Mutations in a nanobody against Arabidopsis glycosyltransferase family protein 64 C3

The starting design was this nanobody, numbered sequentially along its chain: QVQLQESGGGLVQPGGSLRLSCAASGFTFSDYWMSWVRQAPGEGREWVSDISGSGGYTYYADSVKGRFTIARDNVKNTLYLLMDSLKSDDTAVYYCARELYYDDSGEGYFDYWGQGTQVTVSS

Its target was glycosyltransferase family protein 64 C3 from Arabidopsis thaliana: DPDPCDATNQREFQKLRSDQITVLINGYSEYRIPLLQTIVASYSSSSIVSSILVLWGNPSTPDQLLDQLYQNLTQYSPGSASISLIQQSSSSLNARFLPRSSVDTRAVLICDDDVEIDQRSLEFAFSVWKSNPDRLVGTFVRSHGFDLQGKEWIYTVHPDKYSIVLTKFMMMKQDYLFEYSCKGGVEMEEMRMIVDQMRNCEDILMNFVAADRLRAGPIMVGAERVRDWGDARNEEVEERVRDVGLSSRRVEHRKRRGNCIREFHRVMGKMPLMYSYGKVVNSVGEQGLCRKAGKLVFCDRD

A model of the two together, with the target as the first chain:
């Protein structure tokens, strides 16, 4: 697409498919290609997935490897979803949110190449999104906060509220791609430049865009089975997949993301992020009742 | 081919100073965050500092804050670490590393490393 912000890429919501989603999944690390292939195969088997666009952001990857990746993605993915491999023209994280003429669904799922979510939970998330099409819907959440001693905004986790959905699994209205990439004038241009400077925080910026437009927080949904191969606390993650991770960098990354929040607040002149206080789950279980082996039983019995 | 080559290490007395350099080639240097990471004998690697592509943002490990300064020259494609008030605990091989993209959900890692330069602080 020579101009992703061409008016033809801003489609009317009512003309888009309502029964399916388009998956946009980032790929960068050659070491993660086996995981990426597994995740694509999994999502392609769901009847609610119309297409999967693998957005390859590593400019150093040899063309031969990309050809092999595309062959594997199409050969080993059992569903009817169309699969595309797009080598991005830029290493910018903002590029994951570019509008694309091939996206013909009302909903898009933004996800990473190291998170695996089961099909029933994917379908449940879509059901929740359909009831709340203007909200960001996802399974991984974080919060902004205000540090009274330092008198500054920070990136944090609260036990009872959240305001930020992560791109590990973020379902949203297709319109937000255009809002993020093509609108907002000088303010959005500066904020996209901050993302480029930080090489981080495109997810936080999308949360700012959505919250500012809607004046409401995101929605957290539960999932039955979630594997987060990129989180070192997941004991099923192989050392090779994590590569050379330095756990001491977690504090630095948290500070960097806090700096993003402060910079976005400065540019916009306000804090549009809003807290949400609940998790939507795919269960009608009463308090004290649990589902075990397909039966509804008392939770205290094991 | 992405290449990173450190230099400037050596033997120095406690309280002394050194400047490390890392020459970068094979990529658009100014697009990437760069880090210094060190490894003491018999220990794991320890992140020391990083700097944004433009140089506008810097972060330091608590153990070196106030004593070390990271800098870059995007015309010469060179990363620097100015080390002052050196202590015996700073003895390590120092590596230059290029940061990969990732969000908060994963631990940070580096896709390219230099071969390292030895810094030894002893009386």

All structures and outcomes here were predicted rather than measured, and real binding may differ.

The binder's Trp33, in CDR1, lay against target Met198, Arg199 and Arg256, while its CDR2 residue Tyr59 rested on the target helix around Lys255. In CDR3, Glu99 formed salt bridges with target Arg249 and Arg256, and Glu107 with target Arg250. The tip of that loop reached a region of mixed charge containing target Asp112, Arg142 and Lys168. Below, mutated residues are always the binder's, and the partners they contact are the target's.

The first candidate changed Asp104 to Glu at the CDR3 tip, where the aspartate paired with Arg142 and hydrogen-bonded to Tyr155. It scored level with the start, which remained the incumbent, or best design so far. In a shifted pose, the glutamate bonded to Thr167 but sat near acidic Asp112, Glu202 and Asp203, so new contacts and repulsion may have cancelled.

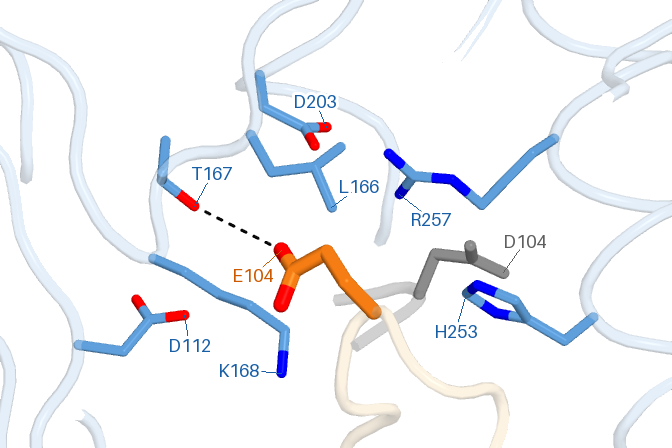
Asp104 to Glu, with the old side chain gray, the new one orange and target residues, including Asp112, Thr167 and Asp203, blue. Throughout, dashed lines are the polar contacts of just the one model drawn; the discussion ignores those that don't recur across predictions.

Asp104 to Thr replaced the same partner of Arg142 with a short, neutral side chain. The modelled interaction got slightly stronger, and this became the incumbent. Threonine only grazed Asp112, Leu166, Thr167 and Lys168. Removing a negative charge near target Asp112 may have been worth a little more than the salt bridge.

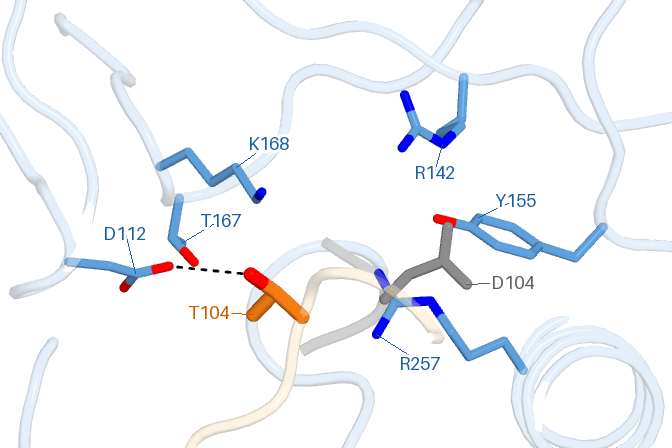
Asp104 to Thr, with target Asp112, Arg142, Tyr155 and Lys168.

Next came Tyr57 to Leu in CDR2 and Tyr109 to Asp in CDR3. The first ring had rested on Met198, the second on Arg32 and Val241. This candidate scored far below the incumbent. The pose moved, with leucine still on Met198 and aspartate pairing with Arg240 close to Asp243. Lost aromatic packing or charge repulsion could have been responsible, but neither mutation was tested alone.

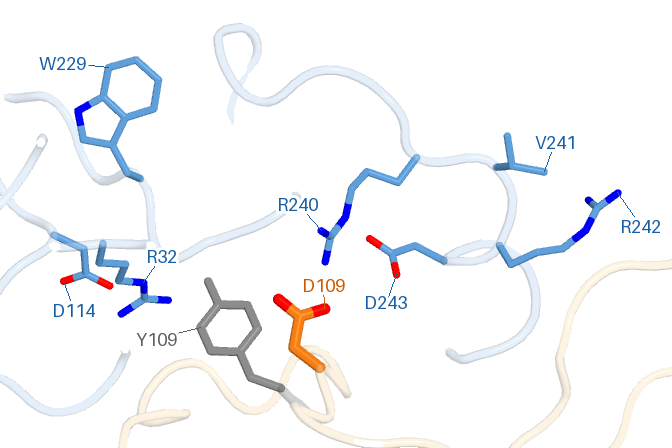
Tyr109 to Asp, with target Arg32, Arg240, Val241 and Asp243.

Asp103 to Gly and Thr104 to Ser trimmed two loosely engaged tip residues, the aspartate having only brushed His253. The pair scored slightly above the incumbent and was kept. Serine hydrogen-bonded to Asp112 and Thr167, while glycine lay lightly against Asn200 and Arg257. A smaller, less acidic tip probably fitted more easily.

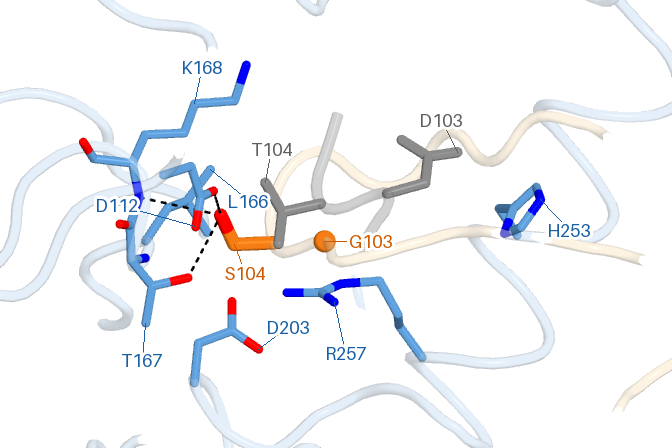
Asp103 to Gly and Thr104 to Ser, with target Asp112, Thr167, His253 and Arg257.

Gly103 to Asp then restored the acid where glycine had skimmed Asn200 and Arg257. The modelled interaction got weaker. Aspartate gained a salt bridge to Arg32 but also approached Asp114, suggesting that repulsion or lost backbone freedom outweighed the new pairing.

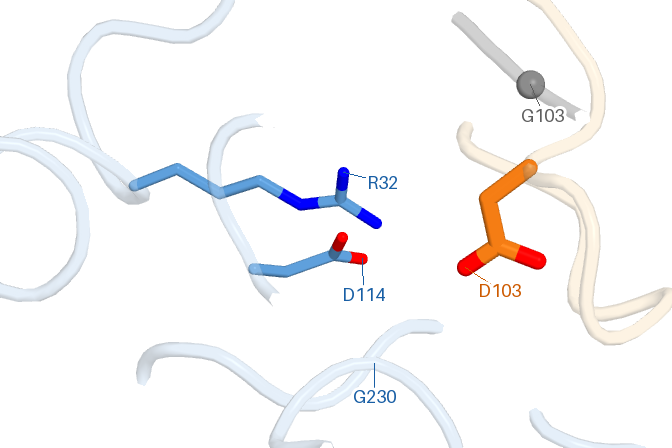
Gly103 to Asp, with target Arg32, Asp114 and Gly230.

Gly103 to Glu put a longer acid at the same lightly contacting position. It scored below the incumbent, so glycine stayed. Glutamate also reached Arg32, but with both Asp113 and Asp114 nearby. Extra length apparently offered no escape from the acidic patch.

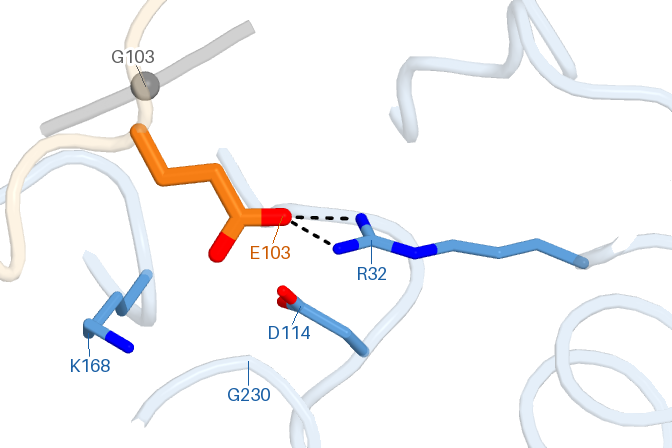
Gly103 to Glu, with target Arg32, Asp114 and Lys168.

Another candidate combined Tyr101 to Leu with Gly103 to Asp. The tyrosine, also in CDR3, had made only glancing contact with Arg199. The modelled interaction was essentially unchanged, and neither mutation was kept. Leucine settled against Tyr28, Ser91 and Arg199, and aspartate again paired with Arg32. Since that aspartate alone had been unfavorable, leucine's packing plausibly made up the difference.

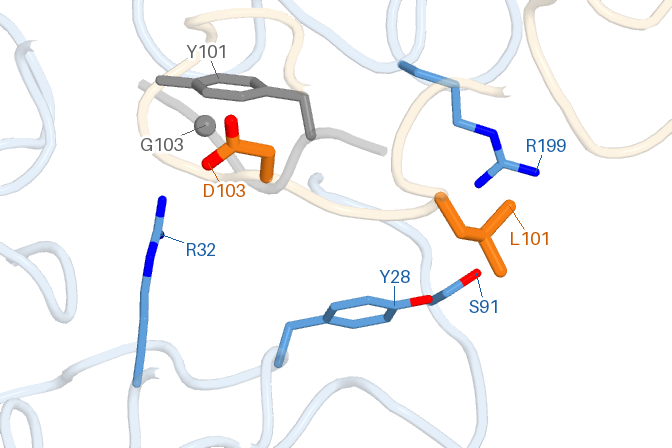
Tyr101 to Leu and Gly103 to Asp, with the old binder laid onto the new pose beside target Tyr28, Arg32, Ser91 and Arg199.

Five CDR3 mutations came together: Ser104 to Gly, Ser105 to Asp, Gly106 to Lys, Tyr109 to Trp and Tyr112 to His. Ser104 had bonded to Asp112 and Thr167, Ser105 had touched Lys168, Gly106 had grazed His253, and Tyr109 had leaned on Val241. Binder Tyr112 had no steady partner. The modelled interaction got stronger, and all five were carried forward.

The Gly104 backbone now bonded to Glu202 and Arg257. Asp105 formed salt bridges with Arg142 and Arg257 and hydrogen bonds with Tyr155 and His253, while Lys106 paired with Asp112 and Asp114. Binder Trp109 and His112 made little or no contact. Matching both charged patches was a likely benefit, though no single mutation could be credited.

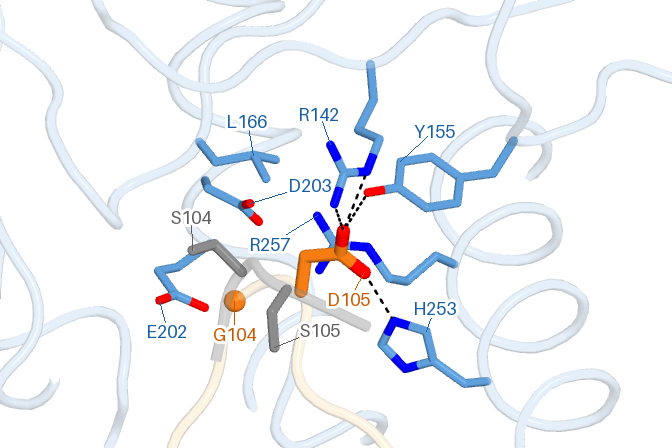
Ser104 to Gly and Ser105 to Asp, with target Arg142, Tyr155, Glu202 and Arg257.

Tyr101 to Ile and Gly104 to Glu replaced a ring lying on Leu93 and Arg199 and the glycine bonded to Glu202 and Arg257. The result scored below the incumbent. In a shifted pose, isoleucine met Arg249, and glutamate engaged Arg142 and Tyr155, while binder Asp105 lost its hydrogen bond to Tyr155. The neighboring acids may have competed for one site.

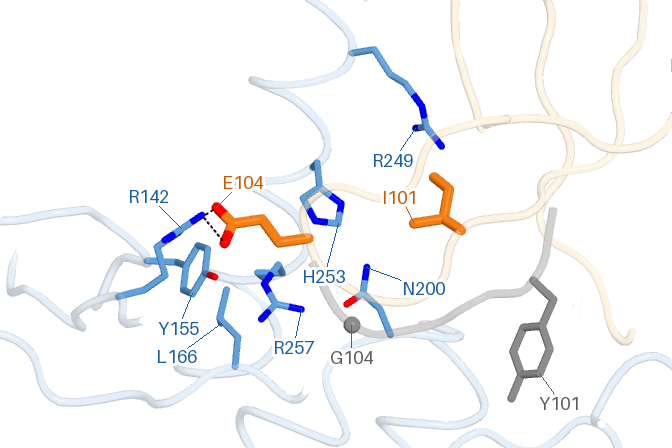
Tyr101 to Ile and Gly104 to Glu, with the old binder laid onto the new pose beside target Arg142, Tyr155 and Arg249.

Tyr59 to Phe was tried with Leu100 to Pro and Trp109 to Tyr. Tyr59 had lain along Glu252, Lys255 and Arg256 and bonded to Asn259. In CDR3, Leu100 had touched Tyr28, and Trp109 had brushed Asp243 and Arg249. The candidate scored about even with the incumbent and was set aside. Phenylalanine stayed on the helix and Tyr109 met Arg240 and Val241, but proline found no steady partner, a loss that perhaps offset any gains.

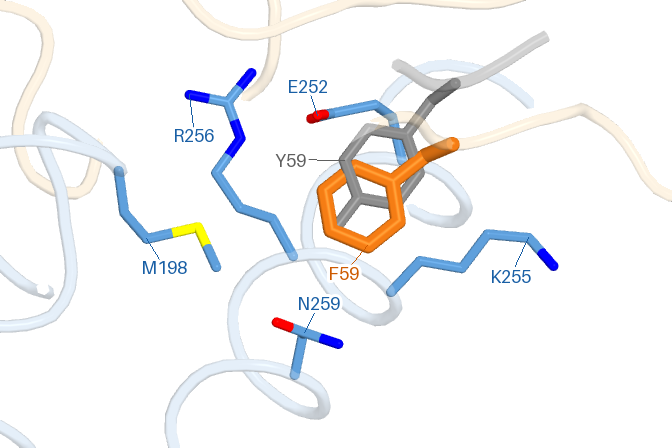
Tyr59 to Phe, with target Glu252, Lys255, Arg256 and Asn259.

Gly104 to Gln, Gly108 to Tyr and Trp109 to Tyr followed. Gly104 had held Glu202 and Arg257 through its backbone, and the other two had skimmed Arg249. A weaker modelled interaction resulted. Glutamine bonded to Thr167, Glu202 and His253, Tyr108 engaged Arg32 and Val241, and Tyr109 lay on Arg249. These added contacts did not explain the decline, although replacing two glycines may have strained the loop.

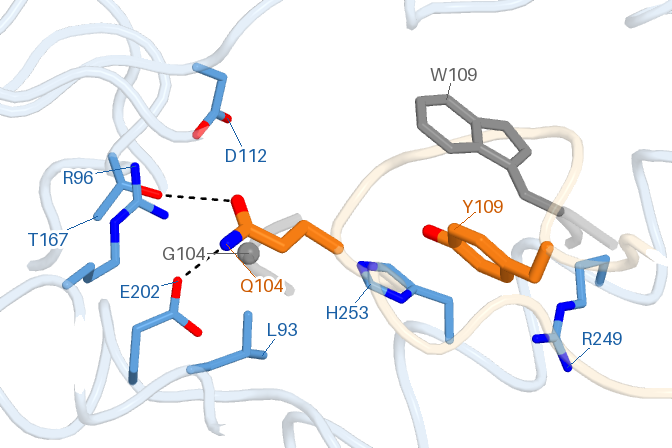
Gly104 to Gln and Trp109 to Tyr, with target Thr167, Glu202, Arg249 and His253.

Tyr59 to Phe and Trp109 to Tyr returned, now with Tyr101 to Leu. Tyr59 had bonded to Asn259, Trp109 had been loosely engaged, and Tyr101 had rested on Leu93 and Arg199. Scoring slightly above the incumbent, this candidate replaced it. Phe59 lay against Met198, Lys255, Arg256 and Asn259, Leu101 reached Arg256, and Tyr109 grazed Val241. Binder Asp62 also paired with Lys255, as it had in the proline candidate. The small edge over that candidate presumably came from adding Leu101, keeping Leu100, or both.

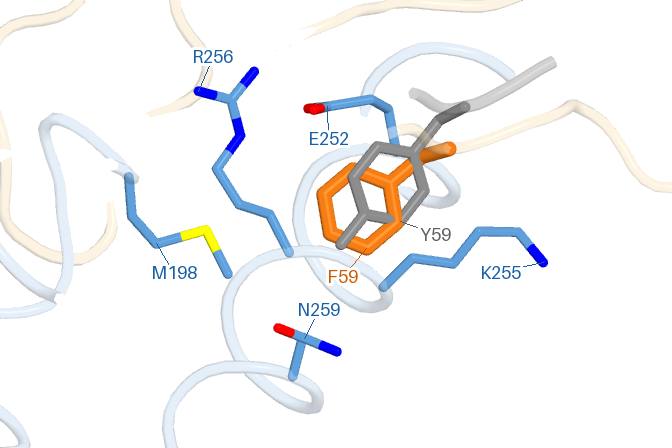
Tyr59 to Phe, with target Met198, Lys255, Arg256 and Asn259.

Leu100 to Tyr and Leu101 to Phe enlarged the residues touching Tyr28 and Arg256, respectively. The modelled interaction weakened. Both rings kept those partners, and phenylalanine added Arg199, but binder Tyr57 lost contact with Glu263 and binder Gly104 lost a backbone bond to Asn200. Two adjacent rings may have disturbed the surrounding fit.

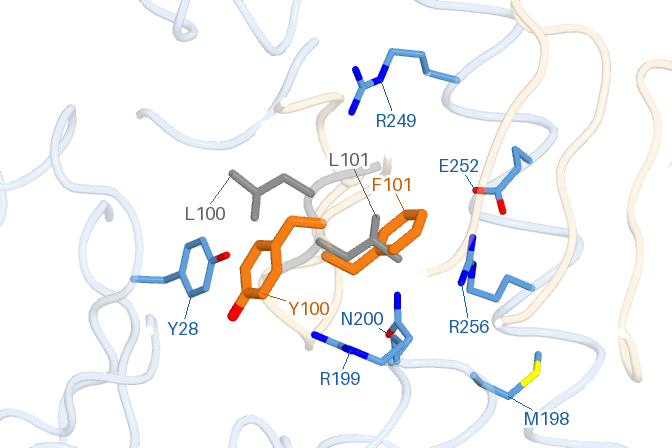
Leu100 to Tyr and Leu101 to Phe, with target Tyr28, Arg199 and Arg256.

Leu101 to Phe was then paired with Tyr102 to Glu. The leucine had touched Arg256, and the tyrosine Tyr28, Ser29 and Arg32. This candidate scored slightly above the incumbent, and both mutations were kept. Phe101 again spanned Arg199 and Arg256, while Glu102 stayed on Tyr28 and formed a salt bridge with Arg32. Aromatic rings and acids both suit arginine, although Glu102's closeness to Asp113 and the loss of binder Lys106's salt bridge to Asp112 may have limited the gain.

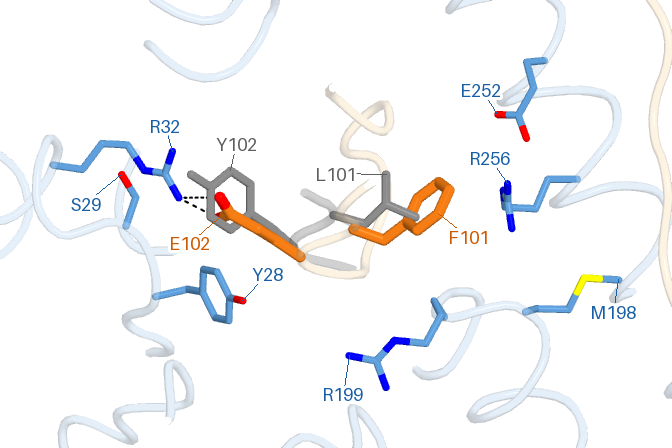
Leu101 to Phe and Tyr102 to Glu, with target Tyr28, Arg32, Arg199 and Arg256.

Trp33 to Tyr altered the CDR1 ring that bonded to the Gln197 backbone and lay against Met198, Arg199 and Arg256. The modelled interaction got weaker. Tyrosine bonded to the Gln197 and Met198 backbones and kept most of the packing, but no longer reached Arg256. The larger indole probably bridged these surfaces better.

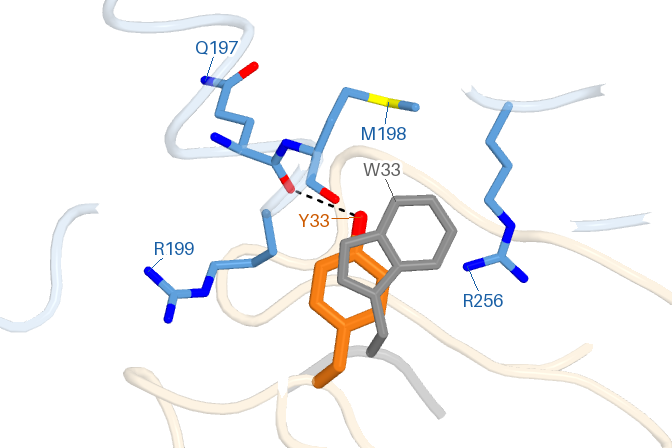
Trp33 to Tyr, with target Gln197, Met198, Arg199 and Arg256.

Gly104 to Leu came with Glu107 to Gln. The glycine backbone had bonded to Asn200, Glu202 and Arg257, and the glutamate had paired with Arg250 while touching Arg249 and His253. The candidate scored below the incumbent. Leucine lay against Asn26 and Leu93 without those backbone bonds, and glutamine kept only Arg249. Either loss could have accounted for the result.

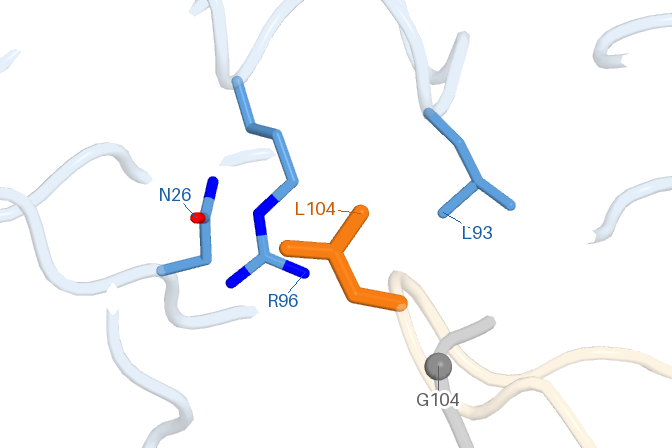
Gly104 to Leu, with the old binder laid onto the new pose beside target Asn26, Leu93 and Arg96.

The best design overall was the incumbent established by Leu101 to Phe and Tyr102 to Glu. It scored far above the start, with a confidently predicted interface, and differed from it by Phe59, Phe101, Glu102, Gly103, Gly104, Asp105, Lys106 and His112.

Its sequence was: QVQLQESGGGLVQPGGSLRLSCAASGFTFSDYWMSWVRQAPGEGREWVSDISGSGGYTFYADSVKGRFTIARDNVKNTLYLLMDSLKSDDTAVYYCARELFEGGDKEGYFDHWGQGTQVTVSS

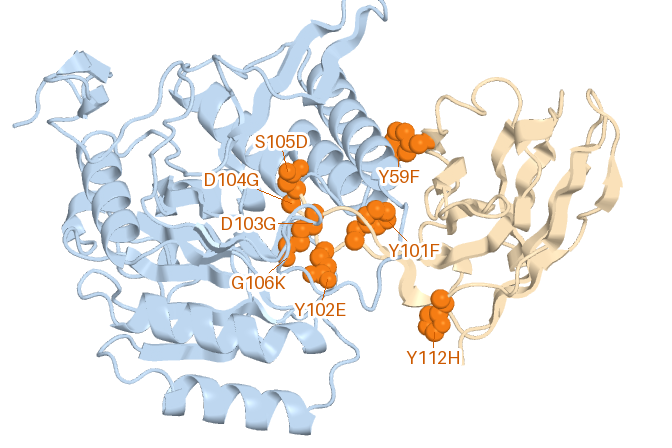
The final complex, with the target pale blue, the binder pale orange and side chains that differ from the start as orange spheres.

Against this target, the predictions favored aromatic packing beside a flexible loop with well-placed charges. Binder Trp33, Tyr57, Phe59 and Phe101 covered the surface around target Met198, Arg199 and Arg256, with tryptophan preferred to tyrosine at position 33. Binder acids met the target's basic residues: Asp50 and Glu99 at Arg256, Asp62 at Lys255, Glu102 at Arg32, Asp105 at Arg142 and Arg257, and Glu107 at Arg250. Binder Lys106 answered target Asp113 and Asp114. Glycine was favored at binder positions 103 and 104, the latter bonding through its backbone.

The predictions disfavored an acid at binder position 103, despite its salt bridge. With less certainty, since the mutations came in combinations, they also argued against long side chains at 104, tyrosine at 100 beside phenylalanine at 101, and giving up the rings at 57 and 109 together.